Scientist: The target is an ABM domain-containing protein from Pleosporales fungi, possibly just one domain of it, and its partner is an 83-residue minibinder.

Target sequence: MTGILTTARLVFKDTSAREKAIEAFRKIIAFTTSNEPEVLQYVCALPVEDKSGTDIYMIEEYANQAASDAHLATKPVQDLIQLFTTGDVLAGPPEVHNCPVQHKKSLGQPLLVSSNPGIVLLHSTSTGADAWAKAVEDINELSFSAVVEDDETKGVPVGIDFR

Starting binder: SIDEFVEHLKKVEGEDSPIVRVFEKLAEMKSEDEYLEIISVYNLGGNRLLIYLYFEGDDGSSYSEFIAIDLDDEDDFEDFLSR

A model of the two together, with the target as the first chain:
Amino acid sequence: MTGILTTARLVFKDTSAREKAIEAFRKIIAFTTSNEPEVLQYVCALPVEDKSGTDIYMIEEYANQAASDAHLATKPVQDLIQLFTTGDVLAGPPEVHNCPVQHKKSLGQPLLVSSNPGIVLLHSTSTGADAWAKAVEDINELSFSAVVEDDETKGVPVGIDFR
Amino acid sequence: SIDEFVEHLKKVEGEDSPIVRVFEKLAEMKSEDEYLEIISVYNLGGNRLLIYLYFEGDDGSSYSEFIAIDLDDEDDFEDFLSR
């Protein structure tokens, strides 16, 4: 089955709106950690340079499309969707990329519950999946790398994690 | 090593590529800070990167942060390179 790597950028109207989303994501993470072993990574990132406190970046990895579909159908995710559709919290439409995974190297624990995350995406516009896969096989410190194909564009996110 | 990755990336992207410069800075940070244990880089498309830095001290204390960089924003890019 083909793994799915999803990235999202969420821009909120203000800090208060983002705080509502953070709380909704905390509920999702608590549920997913306990109930969804096929959600392999689930990262809610709050960048330190975001002085306005209005951005969330999501990195999500699913074992297959079925796991992604099941995650979406869960109650805490449906509650988040309700917040986004009726709560007037977003400054604009979310930017979402759902990418089939073409190559994966992973030695680390899932990011969902670890203070030591190991997922990296690296975009390379001039490198095909096979060339990238060969390049990372020899790098011993690399605990995760994924080469993906954006199903809506030809951008190829590639992950790298160095320990 | 991250240095090995940087050399592969230079061959693919060119030595002057913004993403190569970011990874060169990350390699420098890794070599200069004994507490920096993990570097993760996510390419978000649209010339944006999300970088994760994880630090672990001798006493087991830890600190981490996410950094988002827009490679097309010169101030953002130079701020990162100045770390």
């Amino acid at each position: 089955m083909t793994g799915i790597l999803t990235t999202a950028r969420l821009v909120f109207k203000d800090t208060s709106a983002r705080e509502k989303a953070i709380e909704a994501f905390r509920k999702i993470i608590a549920f997913t950690t306990s109930n969804e072993p096929e959600v392999l990574q689930y990262v809610c990132a709050l960048p330190v340079e975001d002085k306005s406190g209005t951005d969330i970046y999501m990195i999500e990895e699913y074992a297959n499309q079925a796991a992604s579909d099941a995650h979406l159908a869960t109650k805490p995710v449906q509650d988040l969707i309700q917040l986004f559709t009726t709560g007037d919290v977003l400054a604009g439409p979310p930017e979402v990329h759902n990418c089939p995974v073409q190559h994966k190297k992973s030695l680390g624990q899932p990011l969902l519950v670890s203070s030591n995350p190991g997922i990296v995406l690296l975009h390379s516009t001039s490198t095909g999946a096979d060339a990238w896969a060969k390049a990372v096989e020899d790098i011993n410190e690399l605990s995760f790398s994924a080469v993906v194909e954006d199903d809506e564009t030809k951008g190829v996110p590639v992950g790298i994690d160095f320990r | 090593s991250i240095d090995e990755f940087v050399e592969h990336l230079k061959k693919v992207e060119g030595e002057d590529s913004p993403i190569v410069r970011v990874f060169e800075k990350l390699a420098e940070m890794k070599s200069e800070d004994e507490y920096l244990e993990i570097i993760s880089v996510y390419n978000l498309g649209g010339n944006r990167l999300l970088i994760y830095l994880y630090f672990e001290g001798d006493d087991g204390s830890s600190y981490s942060e996410f950094i988002a960089i827009d490679l097309d924003d010169e101030d953002d890019f130079e701020d990162f390179l100045s770390r």

What does the site look like?

Colleague: It spans target strands bearing V43, A45, Y57 and I59, loops around V48 and P117, and a hydrophobic patch including W132, I160 and F162. The structures and outcomes are all computed predictions, not measurements. Each design changes the best design so far, initially the starting binder, and replaces it only if predicted to bind better.

Scientist: What do E4R and I67P do to the strength of the complex?

Colleague: They are predicted to weaken it greatly, leaving no reliable pose. E4, in the binder's first helix, sits near the target's like-charged E141, while I67, in its third strand, grazes target V48 and E49. Proline may disrupt that strand, though the two effects can't be separated.

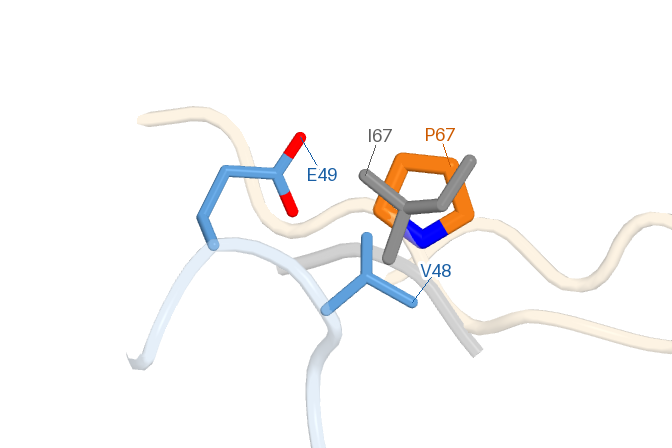
I67P near target V48 and E49, with the old side chain gray, the new one orange and target residues blue. Each close-up shows one of several predicted models, with close polar atoms joined by dashes; the text goes by what most predictions agree on, which may be fewer bonds.

Scientist: Do V12Q and F66K hurt binding?

Colleague: Yes, severely in the prediction, with no convincing pose. Binder V12 has no steady target contact, but F66, in the third strand, rests on target V43 and A45 and pairs its backbone with V48. Lysine plausibly suits that nonpolar surface poorly.

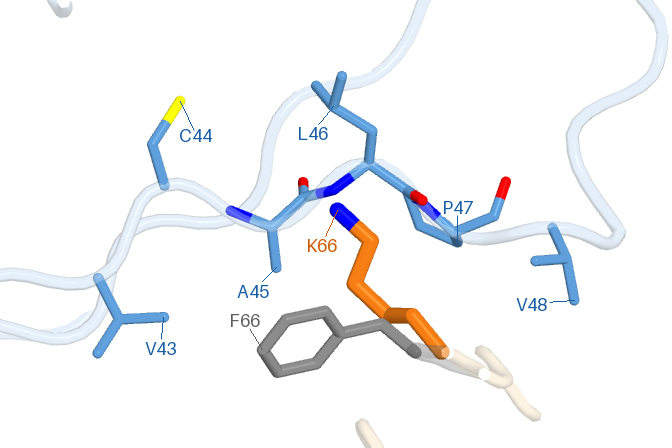
F66K laid onto the earlier pose, with target V43, A45 and V48.

Scientist: Does the Y52I variant bind more tightly than the best design so far?

Colleague: No, predicted binding is weaker. In the binder's second strand, Y52 lies against target P117 and hydrogen-bonds to the S115 backbone. Isoleucine touches N116 instead, and new hydrogen bonds elsewhere apparently don't compensate.

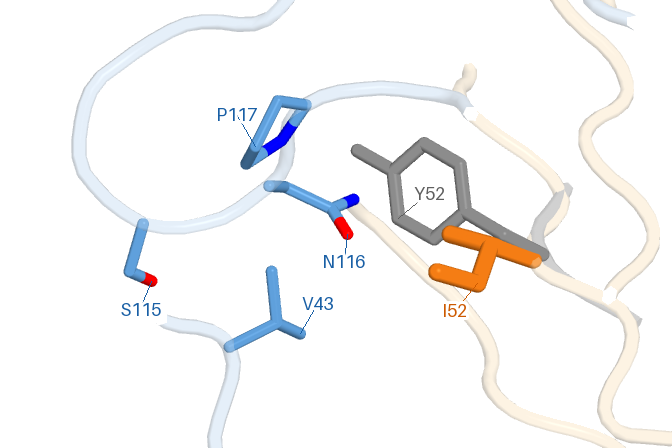
Y52I beside target S115, N116 and P117.

Scientist: Is a design with Y42E, N43Y and L50M likely to gain or lose affinity?

Colleague: Likely to lose a great deal, and its placement becomes uncertain. Y42, in the binder's first strand, nestles among target I59, I119, V120 and L121. Binder N43 makes only glancing contact, while L50 covers target A45, Y57 and I59. Burying a charge at 42 is a plausible culprit, but isn't tested alone.

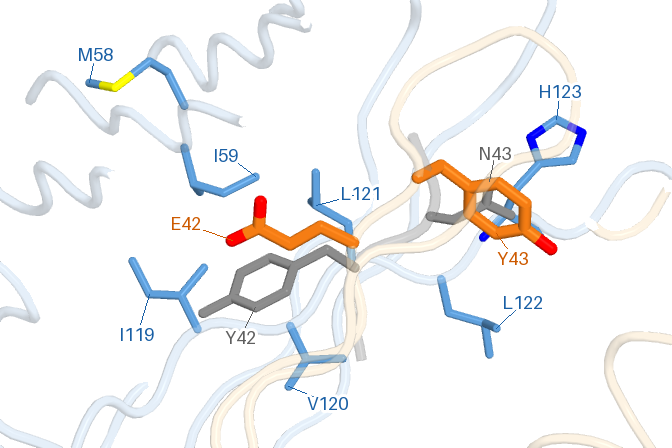
N43Y and Y42E laid onto the earlier pose, near target I59 and I119 through H123.

Scientist: If the binder acquires H8N and A68S, which way does binding move?

Colleague: Probably nowhere. Binder position 8 keeps touching target A135 and adds a hydrogen bond to its backbone. S68 retains alanine's contacts with target P47 and Y57, adding hydrogen bonds to Y57 and E49. However, binder R48 loses its salt bridge to target E95, perhaps offsetting those gains.

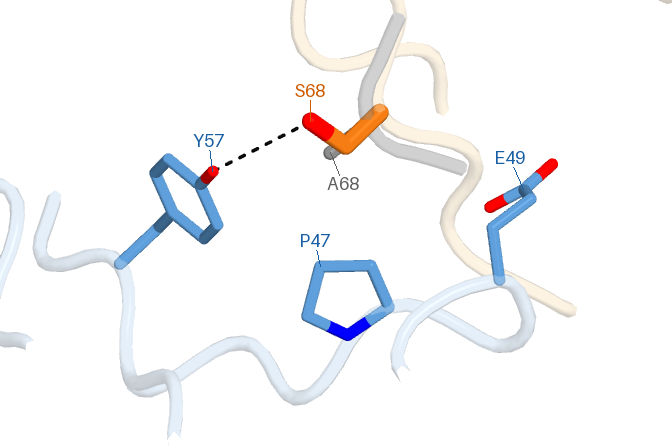
A68S with target P47, E49 and Y57.

Scientist: What does F66I alone do to the complex?

Colleague: It weakens it sharply in the model, and no dependable pose remains. Isoleucine is still hydrophobic, so the surface at target V43 and A45 seems to need more, probably a broad aromatic ring.

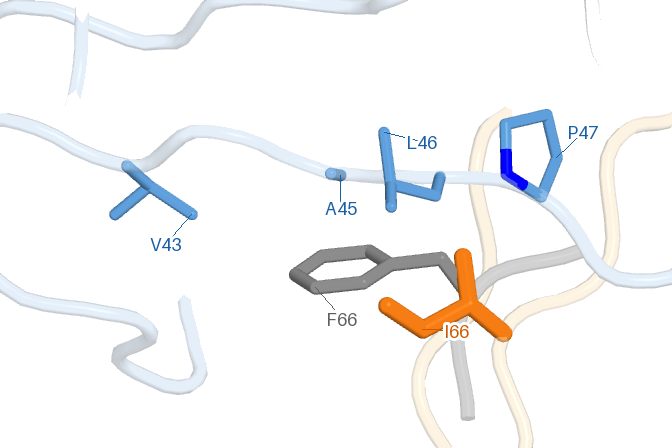
F66I near target V43 and A45.

Scientist: Do F5V, Y42K and R48H hurt binding?

Colleague: Yes, the predicted loss is large and the pose is unresolved. The changes shrink the binder's helical anchor on target W132, I139, I160 and F162, put a charge at hydrophobically surrounded position 42, and remove the arginine paired with target E95. Any could contribute.

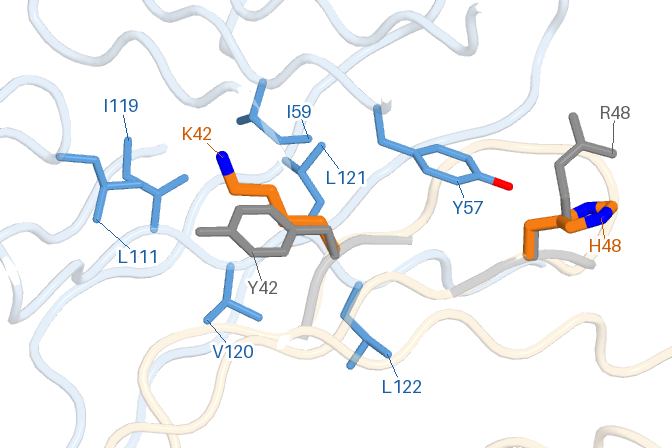
Y42K and R48H laid onto the earlier pose, near target Y57, I59 and I119.

Scientist: Do E37Y and F66V give tighter binding?

Colleague: No, it is expected to be far weaker, with no trustworthy pose. Binder E37, in the first strand, only brushes target F162 and R163. Valine removes the ring at 66, as isoleucine does, making it the likelier cause.

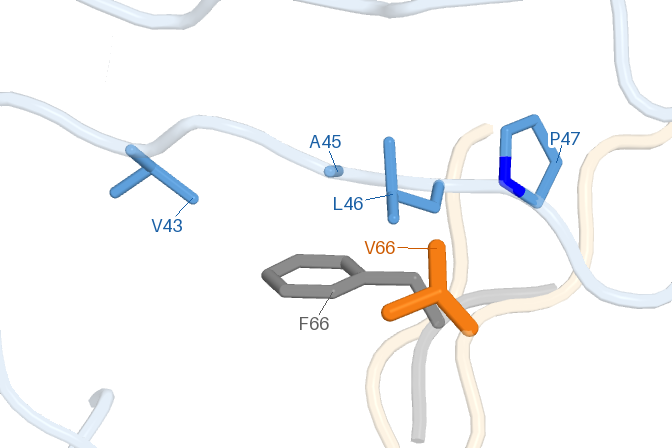
F66V near target V43 and A45.

Scientist: Is Y52F likely to gain or lose affinity?

Colleague: Likely neither. Phenylalanine gives up the hydrogen bond but lies against target S115, N116 and P117. Set beside Y52I, this suggests the ring matters more than the hydroxyl.

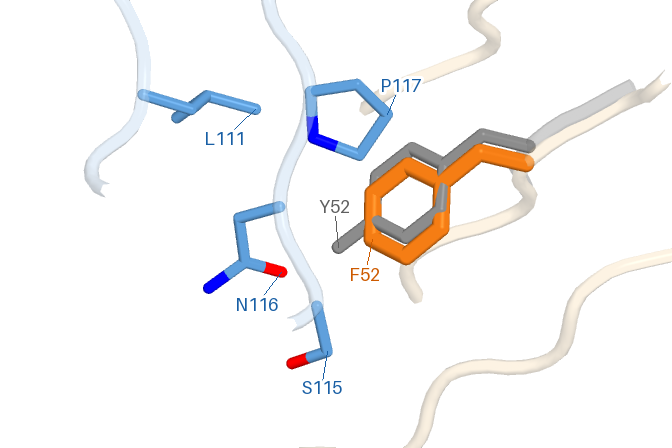
Y52F against target S115, N116 and P117.

Scientist: With L44V, which direction would binding move?

Colleague: Upward, most likely, so this becomes the best design so far. Both side chains, in the binder's first strand, touch target T7 and Y57. Elsewhere, binder R48 gains contact with target R9, and Y52 loses its hydrogen bond. Those contacts don't clearly explain the gain, though valine's preference for strands may help.

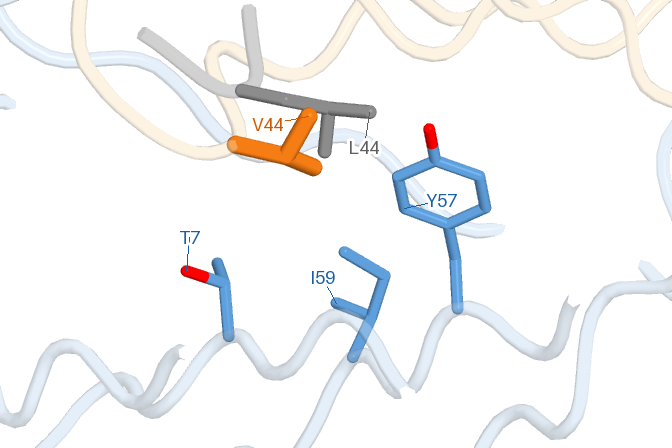
L44V with target T7, Y57 and I59.

Scientist: What do G46N and I67R do on top of that?

Colleague: They are predicted to strengthen the complex, and both are kept. Both positions previously just skim the target. Now binder N46, in a loop, hydrogen-bonds to target E95 and E152, while R67 lies along target V48 and forms a salt bridge with E49. Both suit these acidic surroundings, so the credit can't be divided.

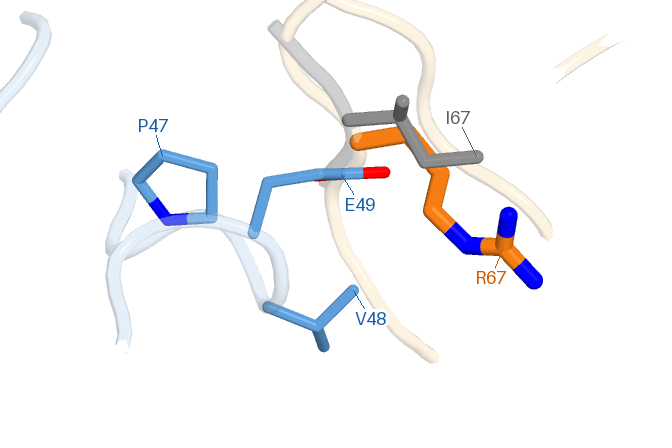
I67R beside target P47, V48 and E49.

Scientist: Do H8N, F66W and R67I hurt binding?

Colleague: No, computed binding is essentially unchanged. Binder N8 again hydrogen-bonds to target A135, W66 preserves phenylalanine's contacts, and I67 gives up the salt bridge to target E49. Gains and losses may cancel, but tryptophan appears tolerated at 66.

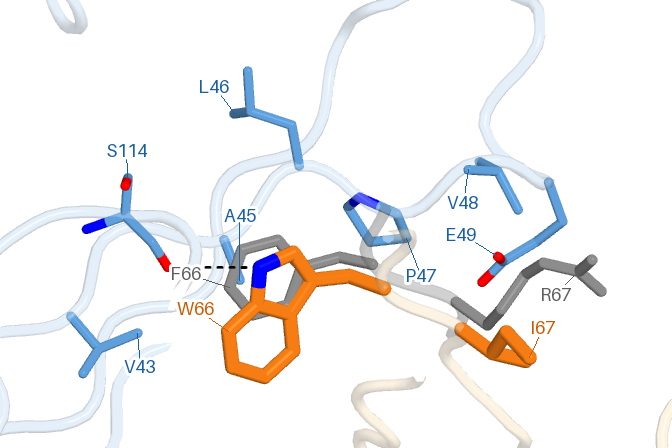
F66W and R67I with target V43, A45, V48 and E49.

Scientist: Does the G45N variant bind more tightly?

Colleague: No, predicted binding is much weaker. Glycine, in the binder's first strand, hardly touches the target, whereas asparagine hydrogen-bonds to target T7 and contacts H97. The new contacts don't explain the loss. Perhaps this spot needs glycine's small size or backbone freedom.

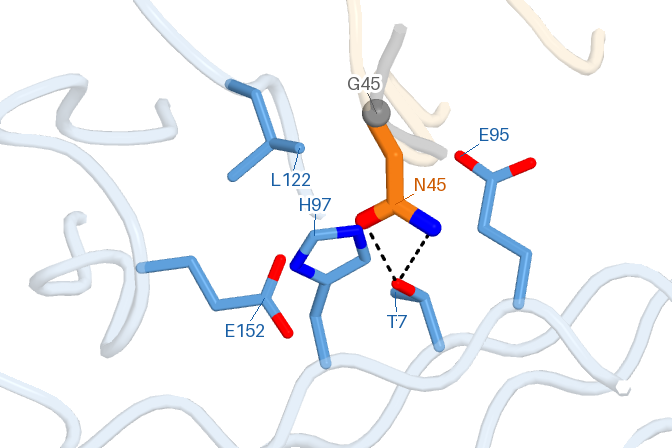
G45N near target T7, E95 and H97.

Scientist: Are F5I, V12I and F66W likely to gain or lose affinity?

Colleague: Likely to gain, and all three carry forward. Binder I5 keeps target W132, I160 and F162 but loses I139, and I12 settles against W132, which valine only grazes. W66 extends beyond target V43 and A45 to P47 and I59. Fuller hydrophobic packing may be responsible, though no change is isolated.

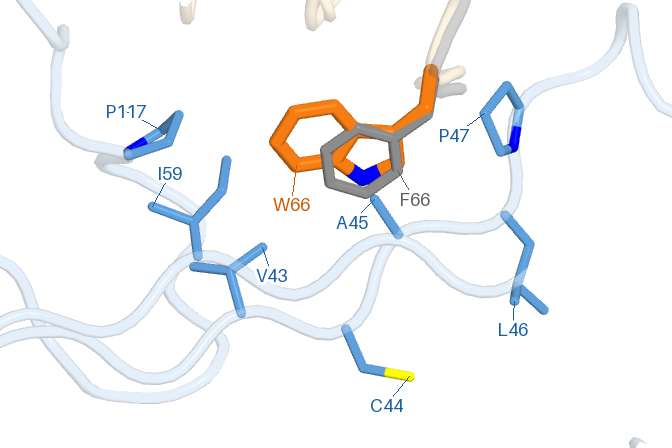
F66W with target V43, A45, P47 and I59.

Scientist: If that design acquires I2M, H8N and I39V, where does binding go?

Colleague: It probably stays flat. In the binder's first helix, M2 loses isoleucine's contact with target I160 and F162, while N8 touches W132 and A135 just as histidine does. Binder position 39 is peripheral with either side chain.

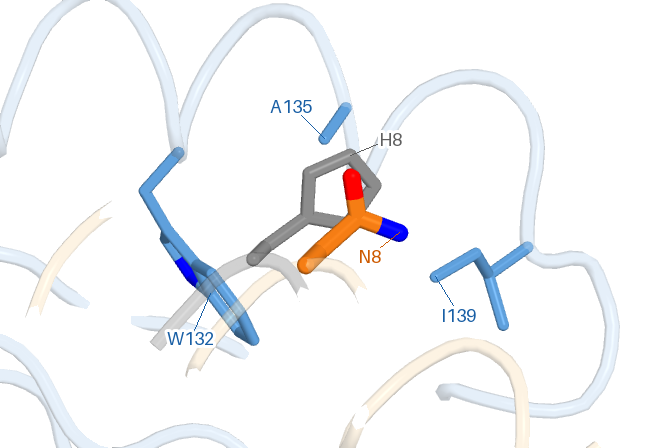
H8N beside target W132, A135 and I139.

Scientist: What do E4K and K30M do to the complex?

Colleague: Nothing notable in the prediction. Binder K4 still touches target I139 and removes the like-charge pairing with E141, while M30, in the second helix, loses lysine's contact with target F162. Either these contacts matter little or the effects cancel.

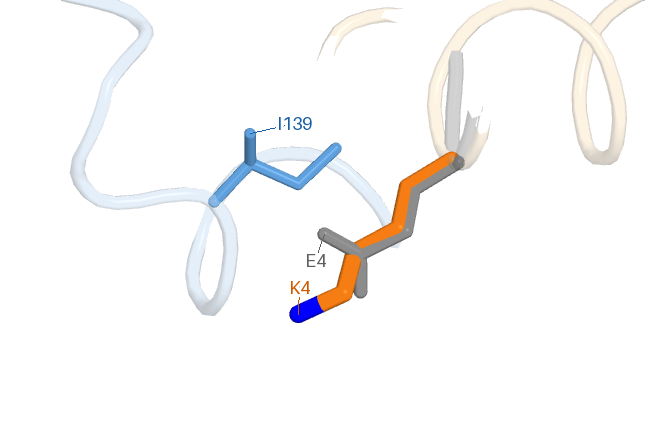
E4K next to target I139.

Scientist: Do Y42F, W66I and R83Y hurt binding?

Colleague: Yes, predicted binding falls. Binder F42 keeps target I59 but loses the G118 to V120 loop, including a hydrogen bond to G118. I66 keeps its backbone pairing but packs only against target A45. The salt bridges from binder R83 and R67 to target E49 both disappear. Any of these losses could matter.

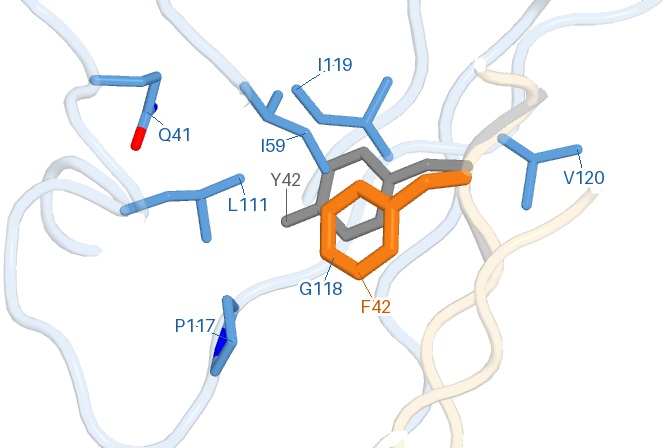
Y42F near target I59, G118, I119 and V120.

Scientist: So which design is best overall?

Colleague: The one combining F5I, V12I, L44V, G46N, F66W and I67R. It is predicted to bind far better than the start, with a confidently modelled interface.

Final binder: SIDEIVEHLKKIEGEDSPIVRVFEKLAEMKSEDEYLEIISVYNVGNNRLLIYLYFEGDDGSSYSEWRAIDLDDEDDFEDFLSR

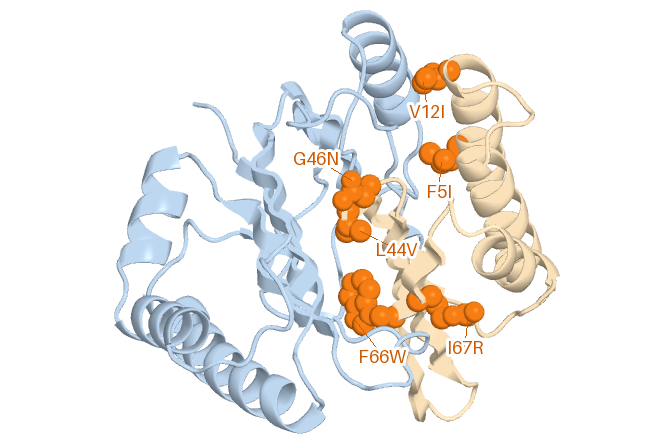
The final complex, with the target pale blue, the binder pale orange and side chains that differ from the start as orange spheres.

Scientist: What does this target want from a binder?

Colleague: The predictions favor aromatic rings at binder position 66, over target V43 and A45, and at 52, against target P117. They favor valine at 44, by target T7 and Y57, and glycine at 45. On evidence from combined changes, they also favor tyrosine at 42, hydrophobic side chains at 5 and 12 against target W132, and polar or positive partners at 46, 48 and 67 for target E95 and E49.

The clearest things to avoid are isoleucine at 52 or 66 and asparagine at 45. Charges at 42, lysine or valine at 66 and proline at 67 are also suspect, though each appears only alongside other changes. Extra hydrogen bonds alone don't guarantee better predicted binding.